Substitutions in an antibody Fv against Buchnera aphidicola TusB

Target, TusB from subspecies Baizongia pistaciae: MLHILMRSPFETNMVLLMNMLESVDDILMLQNSVVLALKNNVFLNKILSYSVSMYALKQDLCARGILDNISPNVNVIGYNRFVDLTVKHKQQMSW

Starting Fv: VH: QVQLVQSGAEVKKPGASVKVSCKASGYSFTLSSTHWVRQAPGQGLEWMGRINTFEGETKYAPRLQDRVTMTRDTSTSTVYMELSSLRSEDTAVYYCARHLNINGYKYYYWGQGTTVTVSS VL: DVVMTQSPLSLPVTLGQPASISCKSSQSFQYSNGNYYVNWFQQRPGQSPRRLIYEGRPDGSGVPDRFSGSGSGTDFTLKISRVEAEDVGVYYCMQLVQSPYTFGQGTRLEIK

The predicted pose of the binder on its target:
Amino acid sequence: MLHILMRSPFETNMVLLMNMLESVDDILMLQNSVVLALKNNVFLNKILSYSVSMYALKQDLCARGILDNISPNVNVIGYNRFVDLTVKHKQQMSW
Amino acid sequence: QVQLVQSGAEVKKPGASVKVSCKASGYSFTLSSTHWVRQAPGQGLEWMGRINTFEGETKYAPRLQDRVTMTRDTSTSTVYMELSSLRSEDTAVYYCARHLNINGYKYYYWGQGTTVTVSS
Amino acid sequence: DVVMTQSPLSLPVTLGQPASISCKSSQSFQYSNGNYYVNWFQQRPGQSPRRLIYEGRPDGSGVPDRFSGSGSGTDFTLKISRVEAEDVGVYYCMQLVQSPYTFGQGTRLEIK
Repeated sequence: MLHILMRSPFETNMVLLMNMLESVDDILMLQNSVVLALKNNVFLNKILSYSVSMYALKQDLCARGILDNISPNVNVIGYNRFVDLTVKHKQQMSW
Repeated sequence: QVQLVQSGAEVKKPGASVKVSCKASGYSFTLSSTHWVRQAPGQGLEWMGRINTFEGETKYAPRLQDRVTMTRDTSTSTVYMELSSLRSEDTAVYYCARHLNINGYKYYYWGQGTTVTVSS
Repeated sequence: DVVMTQSPLSLPVTLGQPASISCKSSQSFQYSNGNYYVNWFQQRPGQSPRRLIYEGRPDGSGVPDRFSGSGSGTDFTLKISRVEAEDVGVYYCMQLVQSPYTFGQGTRLEIK
């Protein structure tokens, strides 16, 4: 399943999200959710411990001025990779 | 450089318990999950459960949930699997497998296996 | 529980020839193309298992390109384009969609 995050962690049910994660799932961070990708973010480290792949859209990181502070464990992607993720997963859930 | 080293072979009697250790090195211990998989002699692989090492959250196979306990010790980077009320059917090689995300890639590393023999 | 059924259970193959191993799930993984939810493992004699196929393609841990995975719905296939002597061992499919995660029974590949 592809989990698409758009809102800040404070506006998202992060506990429910983590309870739904399976090893094959991908997480795509768009808009305000890209703050999860910051180095040493506690939510990030917790999600990474489920061994899911995390992706953040470069344009949204740049728009918020945080690109240089992103964890190396997050894949920074452009629109082509964003499209590839949506094709890869038949089922998607917005948070 | 990621390594998983398991404790040595054990011989147990029916009704006893066994605790197998799995020591991790070469990556942050708390940024991973550890799975346990067993293989009876001449048989296939059976998933037993996993432990998330960040907070110690566990998920067990329903068939084993009443007898299996997984714990971790972050100070020694070690995961433990304890199986109680042993039966002859529990004779197997027990593997730990560490599921990691490194630079956005998913990796799966296996321990060397721990032979547990349950005999009367 | 999701049951994974492999066929054949024993697969004698001539060196240099293709090989194919089937794995069928007891339920459809409708939420994906299937390959994202099925991993393939190889266990050489006397060794721990290793992952061969992740998301339908060879694992980045040095797995040769001659290994590939395909499938959808309930039907999944591991293919070896040209069997080499080092390919001897037991092959397992594994589903990762629903806990408890489950393996196929294994397919023993041997050289004729």

Numbering runs sequentially along each chain. Binder residues are marked VH or VL, and all others belong to TusB. The site covered the Glu22 to Asp25 loop, the helix from Asn45 to Tyr50 and the loop after it, Pro72 to Asn75, and Val87 to Gln91. All structures and binding outcomes here were predicted, not measured. Each variant was built on the best design so far, the incumbent.

1. VH Leu31Asn replaced a CDR-H1 leucine that rested against Asn45. Given this substitution, the variant was expected to fall short of the incumbent in binding TusB. No reliable pose emerged, so the loss of nonpolar contact with the helix was only a possible explanation.

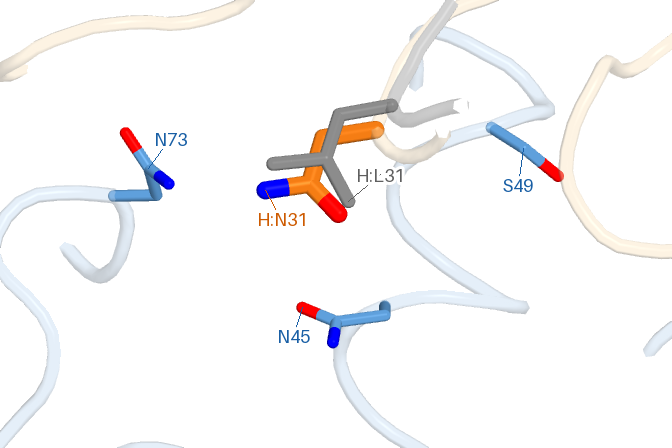
VH Leu31Asn near Asn45, Ser49 and Asn73, with the old side chain gray, the new one orange and target residues blue. Here and below, any dashes link polar atoms that lie close in one sampled model; the text counts only contacts that most of the models share.

2. VH Ser32Glu + VL Tyr31Gln changed a serine that grazed Ser49 and Ser51 and a CDR-L1 tyrosine that grazed Lys90 and Gln91. The computed binding call was a large loss. The complex could not be placed with confidence. A larger, charged residue may have fitted poorly at VH 32, but neither substitution was isolated here.

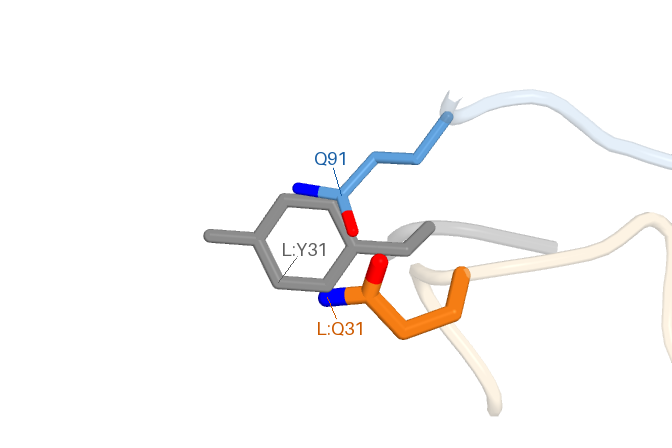
VL Tyr31Gln near Gln91.

3. VL Tyr31Asn + VL Glu55Trp altered the same tyrosine and a CDR-L2 glutamate salt-bridged to Lys88. The pair was predicted to be a wash and was dropped. VL Asn31 hydrogen-bonded to the Lys88 backbone and lay against Lys90, while VL Trp55 found no lasting partner. The new contacts may have offset the missing bridge.

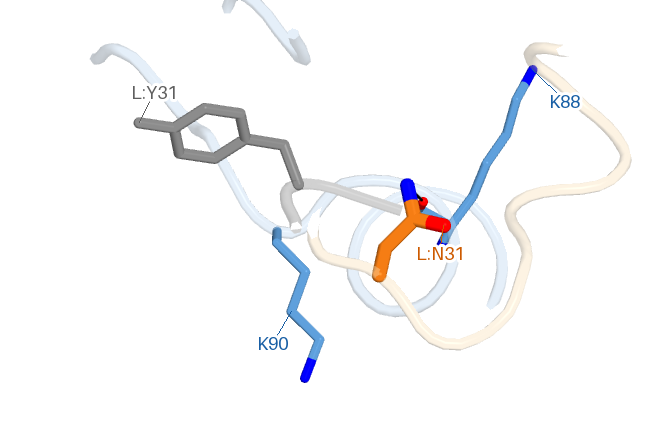
VL Tyr31Asn near Lys88 and Lys90, with the old binder laid onto the new pose.

4. VH Leu31Met exchanged the leucine on Asn45 for a more flexible hydrophobe. In the model, the variant performed on par with the incumbent, which stayed. VH Met31 reached both Asn45 and Leu48. Since asparagine had fared worse, nonpolar character seemed to matter here more than exact shape.

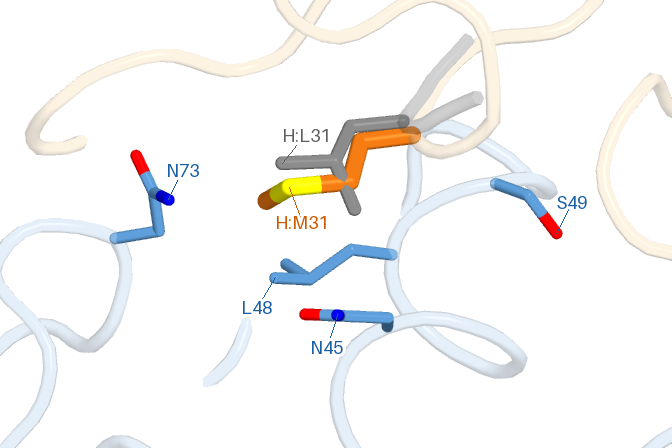
VH Leu31Met near Asn45, Leu48, Ser49 and Asn73.

5. VH Asn103Trp enlarged a CDR-H3 residue that lightly brushed Pro72 and Asn75. Modeling suggested that the binder gained affinity, and it became the incumbent. The tryptophan touched those residues just as lightly, so its own contacts did not explain the gain. Elsewhere, VH Glu57 traded a hydrogen bond to Tyr50 for a salt bridge with Lys46, and VL Tyr101 gained a hydrogen bond to Ser23.

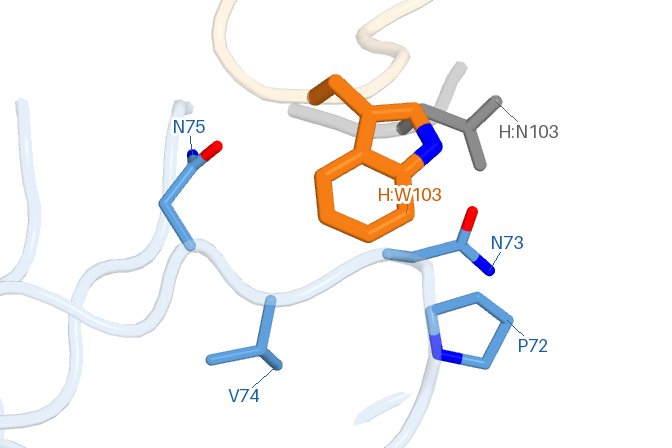
VH Asn103Trp near Pro72, Asn73, Val74 and Asn75.

6. VH Trp103Asn + VL Tyr31Leu reverted the tryptophan near Pro72 and Asn75 and replaced a tyrosine now resting on Lys90. Given both, the variant was expected to bind less well than the incumbent. VH Asn103 hydrogen-bonded through its backbone to Asn73, and VL Leu31 only skimmed Lys88 and Lys90. Undoing the previous gain plausibly contributed, though the leucine may have too.

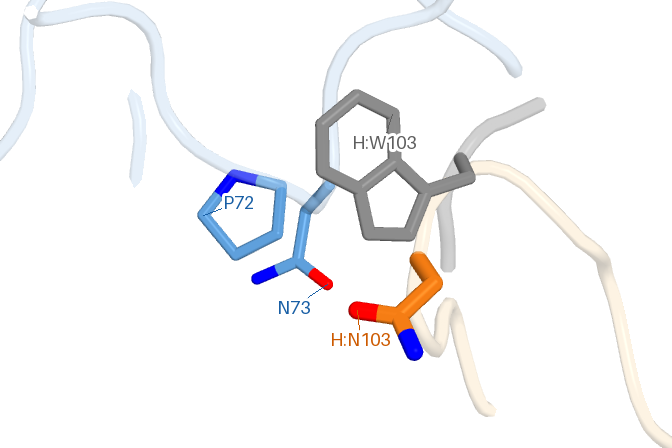
VH Trp103Asn near Pro72 and Asn73, with the old binder laid onto the new pose.

7. VH Glu57Ile + VH Asn101Val replaced the CDR-H2 glutamate paired with Lys46 and a CDR-H3 asparagine that touched Ser51 and hydrogen-bonded to Ser53 and the Val52 backbone. The predicted call was a probable loss. VH Ile57 hardly reached Tyr50, while VH Val101 sat against Leu48 and Ser51. Giving up polar contacts at both positions may have cost more than the packing returned.

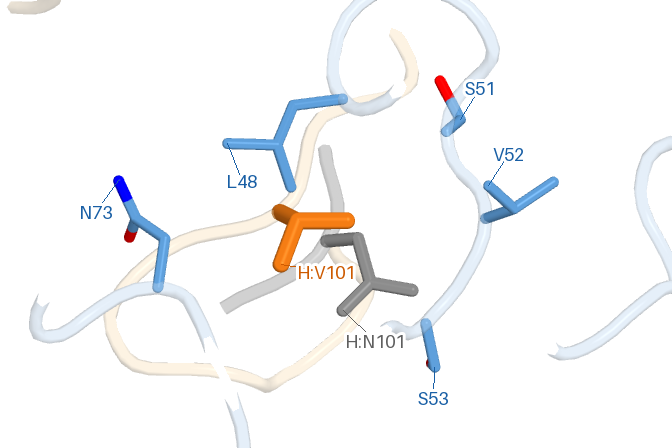
VH Asn101Val near Leu48, Ser51, Val52 and Ser53.

8. VH Leu31Met + VL Tyr37Ser changed the leucine on Asn45 and Leu48 and a CDR-L1 tyrosine that lay against Val24 and His89, hydrogen-bonding to the latter. This was predicted to be a major setback, with no dependable pose. Methionine had been tolerated in variant 4, so suspicion fell on the serine, which is too short to replace an aromatic ring and its distant hydroxyl.

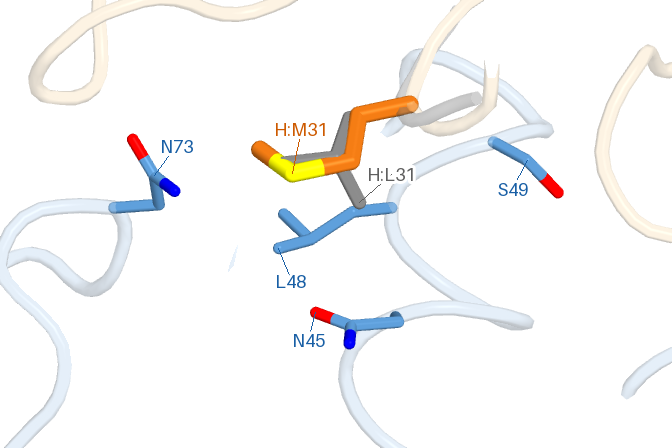
VH Leu31Met near Asn45, Leu48, Ser49 and Asn73.

9. VH Ser32Tyr + VH Asn101His put rings in place of the serine beside Ser49 and Ser51 and the asparagine bonded to Val52 and Ser53. The modeled variant performed far worse than the incumbent. Its pose was too uncertain to read. Crowding around Ser51 was plausible, and variant 2 had also enlarged VH 32, likewise with a second substitution.

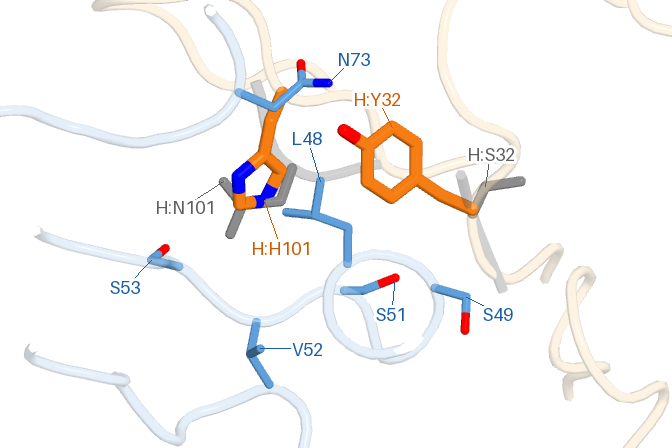
VH Ser32Tyr + VH Asn101His near Ser49, Ser51, Val52 and Ser53.

10. VH Asn101Val, now alone, removed the amide that bonded to Val52 and Ser53. Modeling suggested that the binder retained its affinity, and the incumbent stayed. Valine's packing against Leu48 and Ser51 apparently compensated. This pointed to VH Ile57, or the combination, in variant 7, although the VH Glu57 salt bridge vanished here too without evident cost.

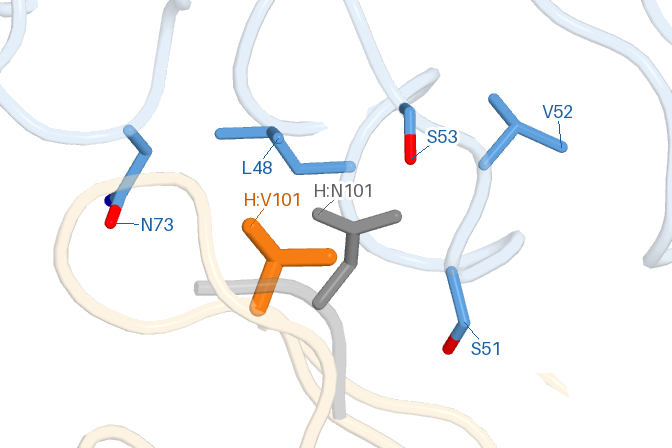
VH Asn101Val near Leu48, Ser51, Val52 and Ser53.

11. VH Asn52Ala + VH Thr53Leu changed CDR-H2 neighbors, the first lying against Ser49 and Tyr50 and the second just brushing Ser49. Given the pair, the variant was expected to surpass the incumbent in binding, and both were kept. The new residues made the same contacts, while VH Arg50 settled against Tyr50. A smaller residue at VH 52 may have let the loop fit the helix better, but the credit could not be divided.

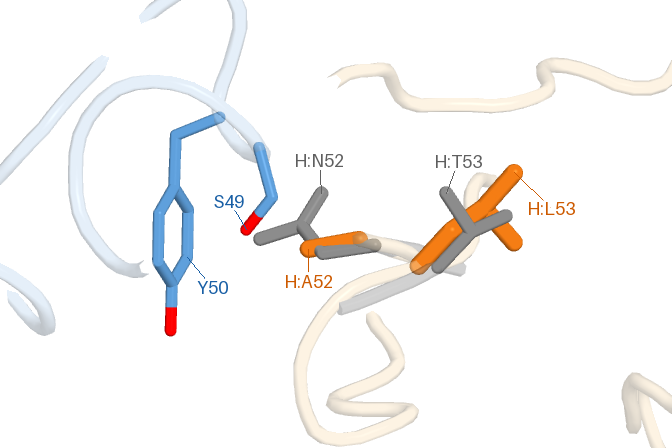
VH Asn52Ala + VH Thr53Leu near Ser49 and Tyr50.

12. VH Leu31Gln + VL Arg57Tyr replaced the leucine on Asn45 and a CDR-L2 arginine with no persistent target contact. The computed binding call was a loss. VH Gln31 hydrogen-bonded to Asn45 and Asn73 and touched Leu48, while VL Tyr57 stayed unengaged. The bonds may not have repaid the cost of stripping water from an amide, consistent with variant 1.

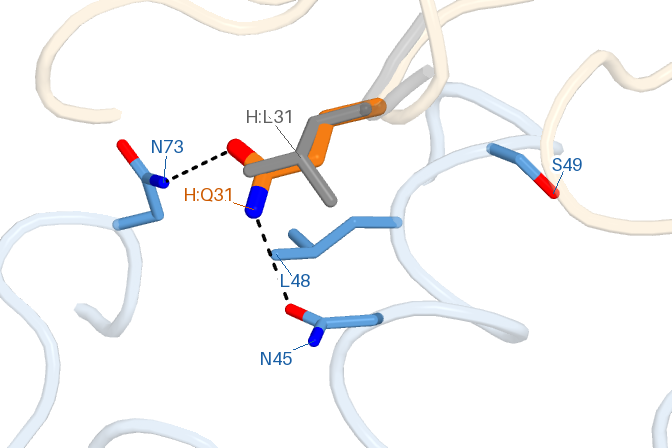
VH Leu31Gln near Asn45, Leu48, Ser49 and Asn73.

13. VL Ser32Gly + VL Asn35Tyr changed a CDR-L1 serine hydrogen-bonded to the Val87 backbone and an asparagine with no stable partner on TusB. The pair was predicted to be a slight improvement and was carried forward. Neither new residue held a steady contact, so the interface offered no explanation.

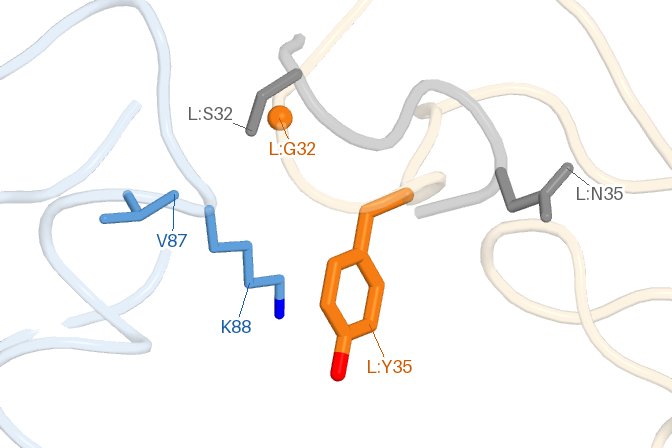
VL Ser32Gly + VL Asn35Tyr near Val87 and Lys88.

14. VH Leu31Gln + VH Asn101Val replaced the leucine on Asn45 and the asparagine that lay along Ser51 to Ser53 and bonded to Ser53. In the prediction, the variant performed worse than the incumbent. VH Gln31 hydrogen-bonded to Asn45 and touched Leu48, VH Val101 touched only Ser51, and VH Ser33 lost its backbone bonds to Ser49 and Ser51. Valine had been neutral on an earlier background, making the polar residue at VH 31 the likelier cause.

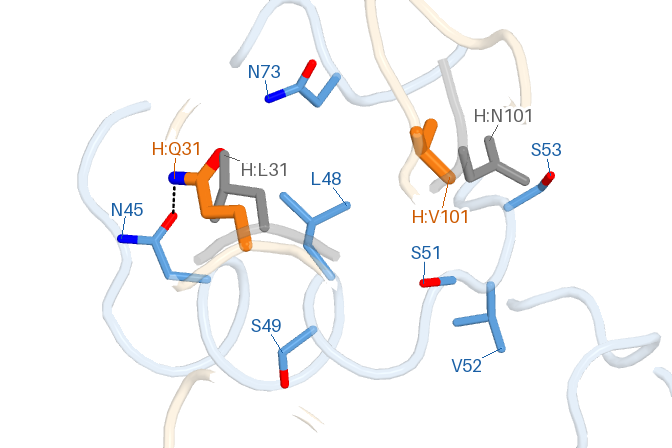
VH Leu31Gln + VH Asn101Val near Asn45, Leu48, Ser49 and Ser51.

15. VH Glu57Ala + VH Trp103Leu trimmed a glutamate that now only grazed Tyr50 and a tryptophan hydrogen-bonded to the Pro72 backbone and, through its own backbone, to Asn75. Modeling suggested that the binder gained affinity, and both were adopted. VH Ala57 still grazed Tyr50, VH Leu103 kept the Asn75 bond, and VL Gly32 gained a backbone-to-backbone bond with Lys88. The smaller side chains may have let the Fv seat better.

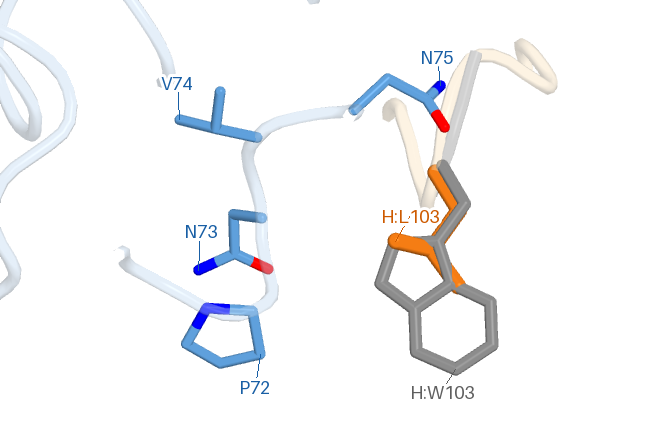
VH Trp103Leu near Pro72, Asn73, Val74 and Asn75.

16. VL Tyr31Gln replaced a tyrosine that by then leaned on Lys88. Given this substitution, the variant was expected to bind better than the incumbent, and it took over. The glutamine only skimmed Lys88 and Lys90, but VL Gln30 paired backbones with Lys90 and touched Gln91, and VL Tyr35 met Val87. Removing the ring perhaps let CDR-L1 lie closer. This also cast suspicion on VH Ser32Glu in variant 2, although the background differed.

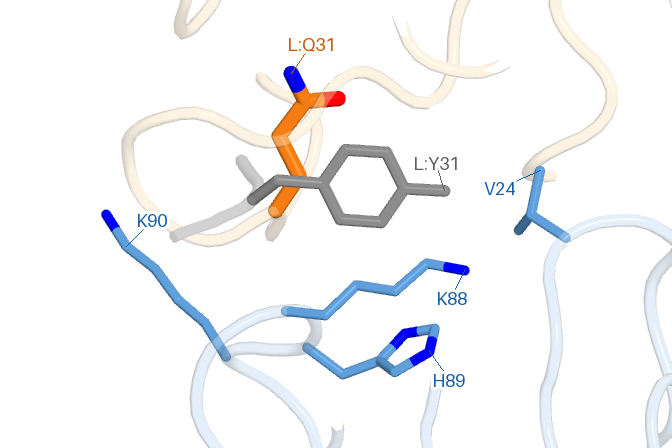
VL Tyr31Gln near Val24, Lys88, His89 and Lys90.

Variant 16 was the best overall, predicted to bind far better than the start and with a confidently modeled interface. It carried VH Asn52Ala + Thr53Leu + Glu57Ala + Asn103Leu and VL Tyr31Gln + Ser32Gly + Asn35Tyr.

Final Fv: VH: QVQLVQSGAEVKKPGASVKVSCKASGYSFTLSSTHWVRQAPGQGLEWMGRIALFEGATKYAPRLQDRVTMTRDTSTSTVYMELSSLRSEDTAVYYCARHLNILGYKYYYWGQGTTVTVSS VL: DVVMTQSPLSLPVTLGQPASISCKSSQSFQQGNGYYYVNWFQQRPGQSPRRLIYEGRPDGSGVPDRFSGSGSGTDFTLKISRVEAEDVGVYYCMQLVQSPYTFGQGTRLEIK

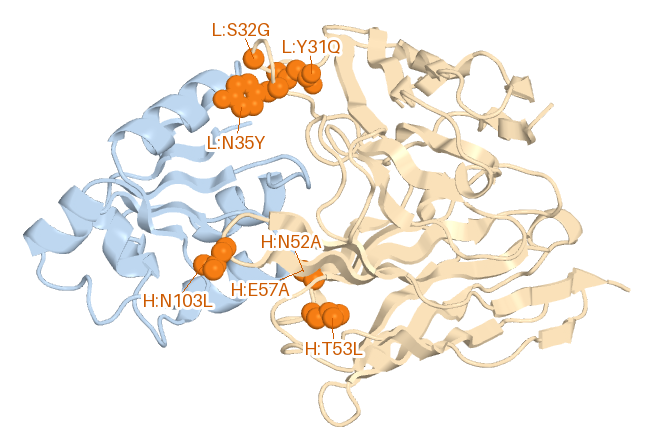
The final complex, with TusB pale blue, the Fv pale orange and side chains that differ from the start as orange spheres.

Along the helix and the loop after it, the predictions favored a hydrophobe at VH 31, hydrogen bonds from VH Ser33 and VH His99, aromatic packing from VH Phe54, and VH Glu55 opposite Lys46. VH 101 accepted asparagine or valine. Alanines at VH 52 and 57 and leucines at VH 53 and 103 were favored, though only tested within paired substitutions.

Around Val87 to Gln91, the favored CDR-L1 had glutamine at VL 31, glycine at VL 32 and tyrosines at VL 35 and 37, and it paired its backbone with the target's while VL Glu55 met Lys88. VH Lys59, VH Lys106, VL Leu96 and VL Tyr101 held the Glu22 to Asp25 loop through charge, hydrogen bonds and packing. The predictions argued against amides at VH 31 and, on evidence from pairs only, against enlarging VH Ser32 or shrinking VL Tyr37.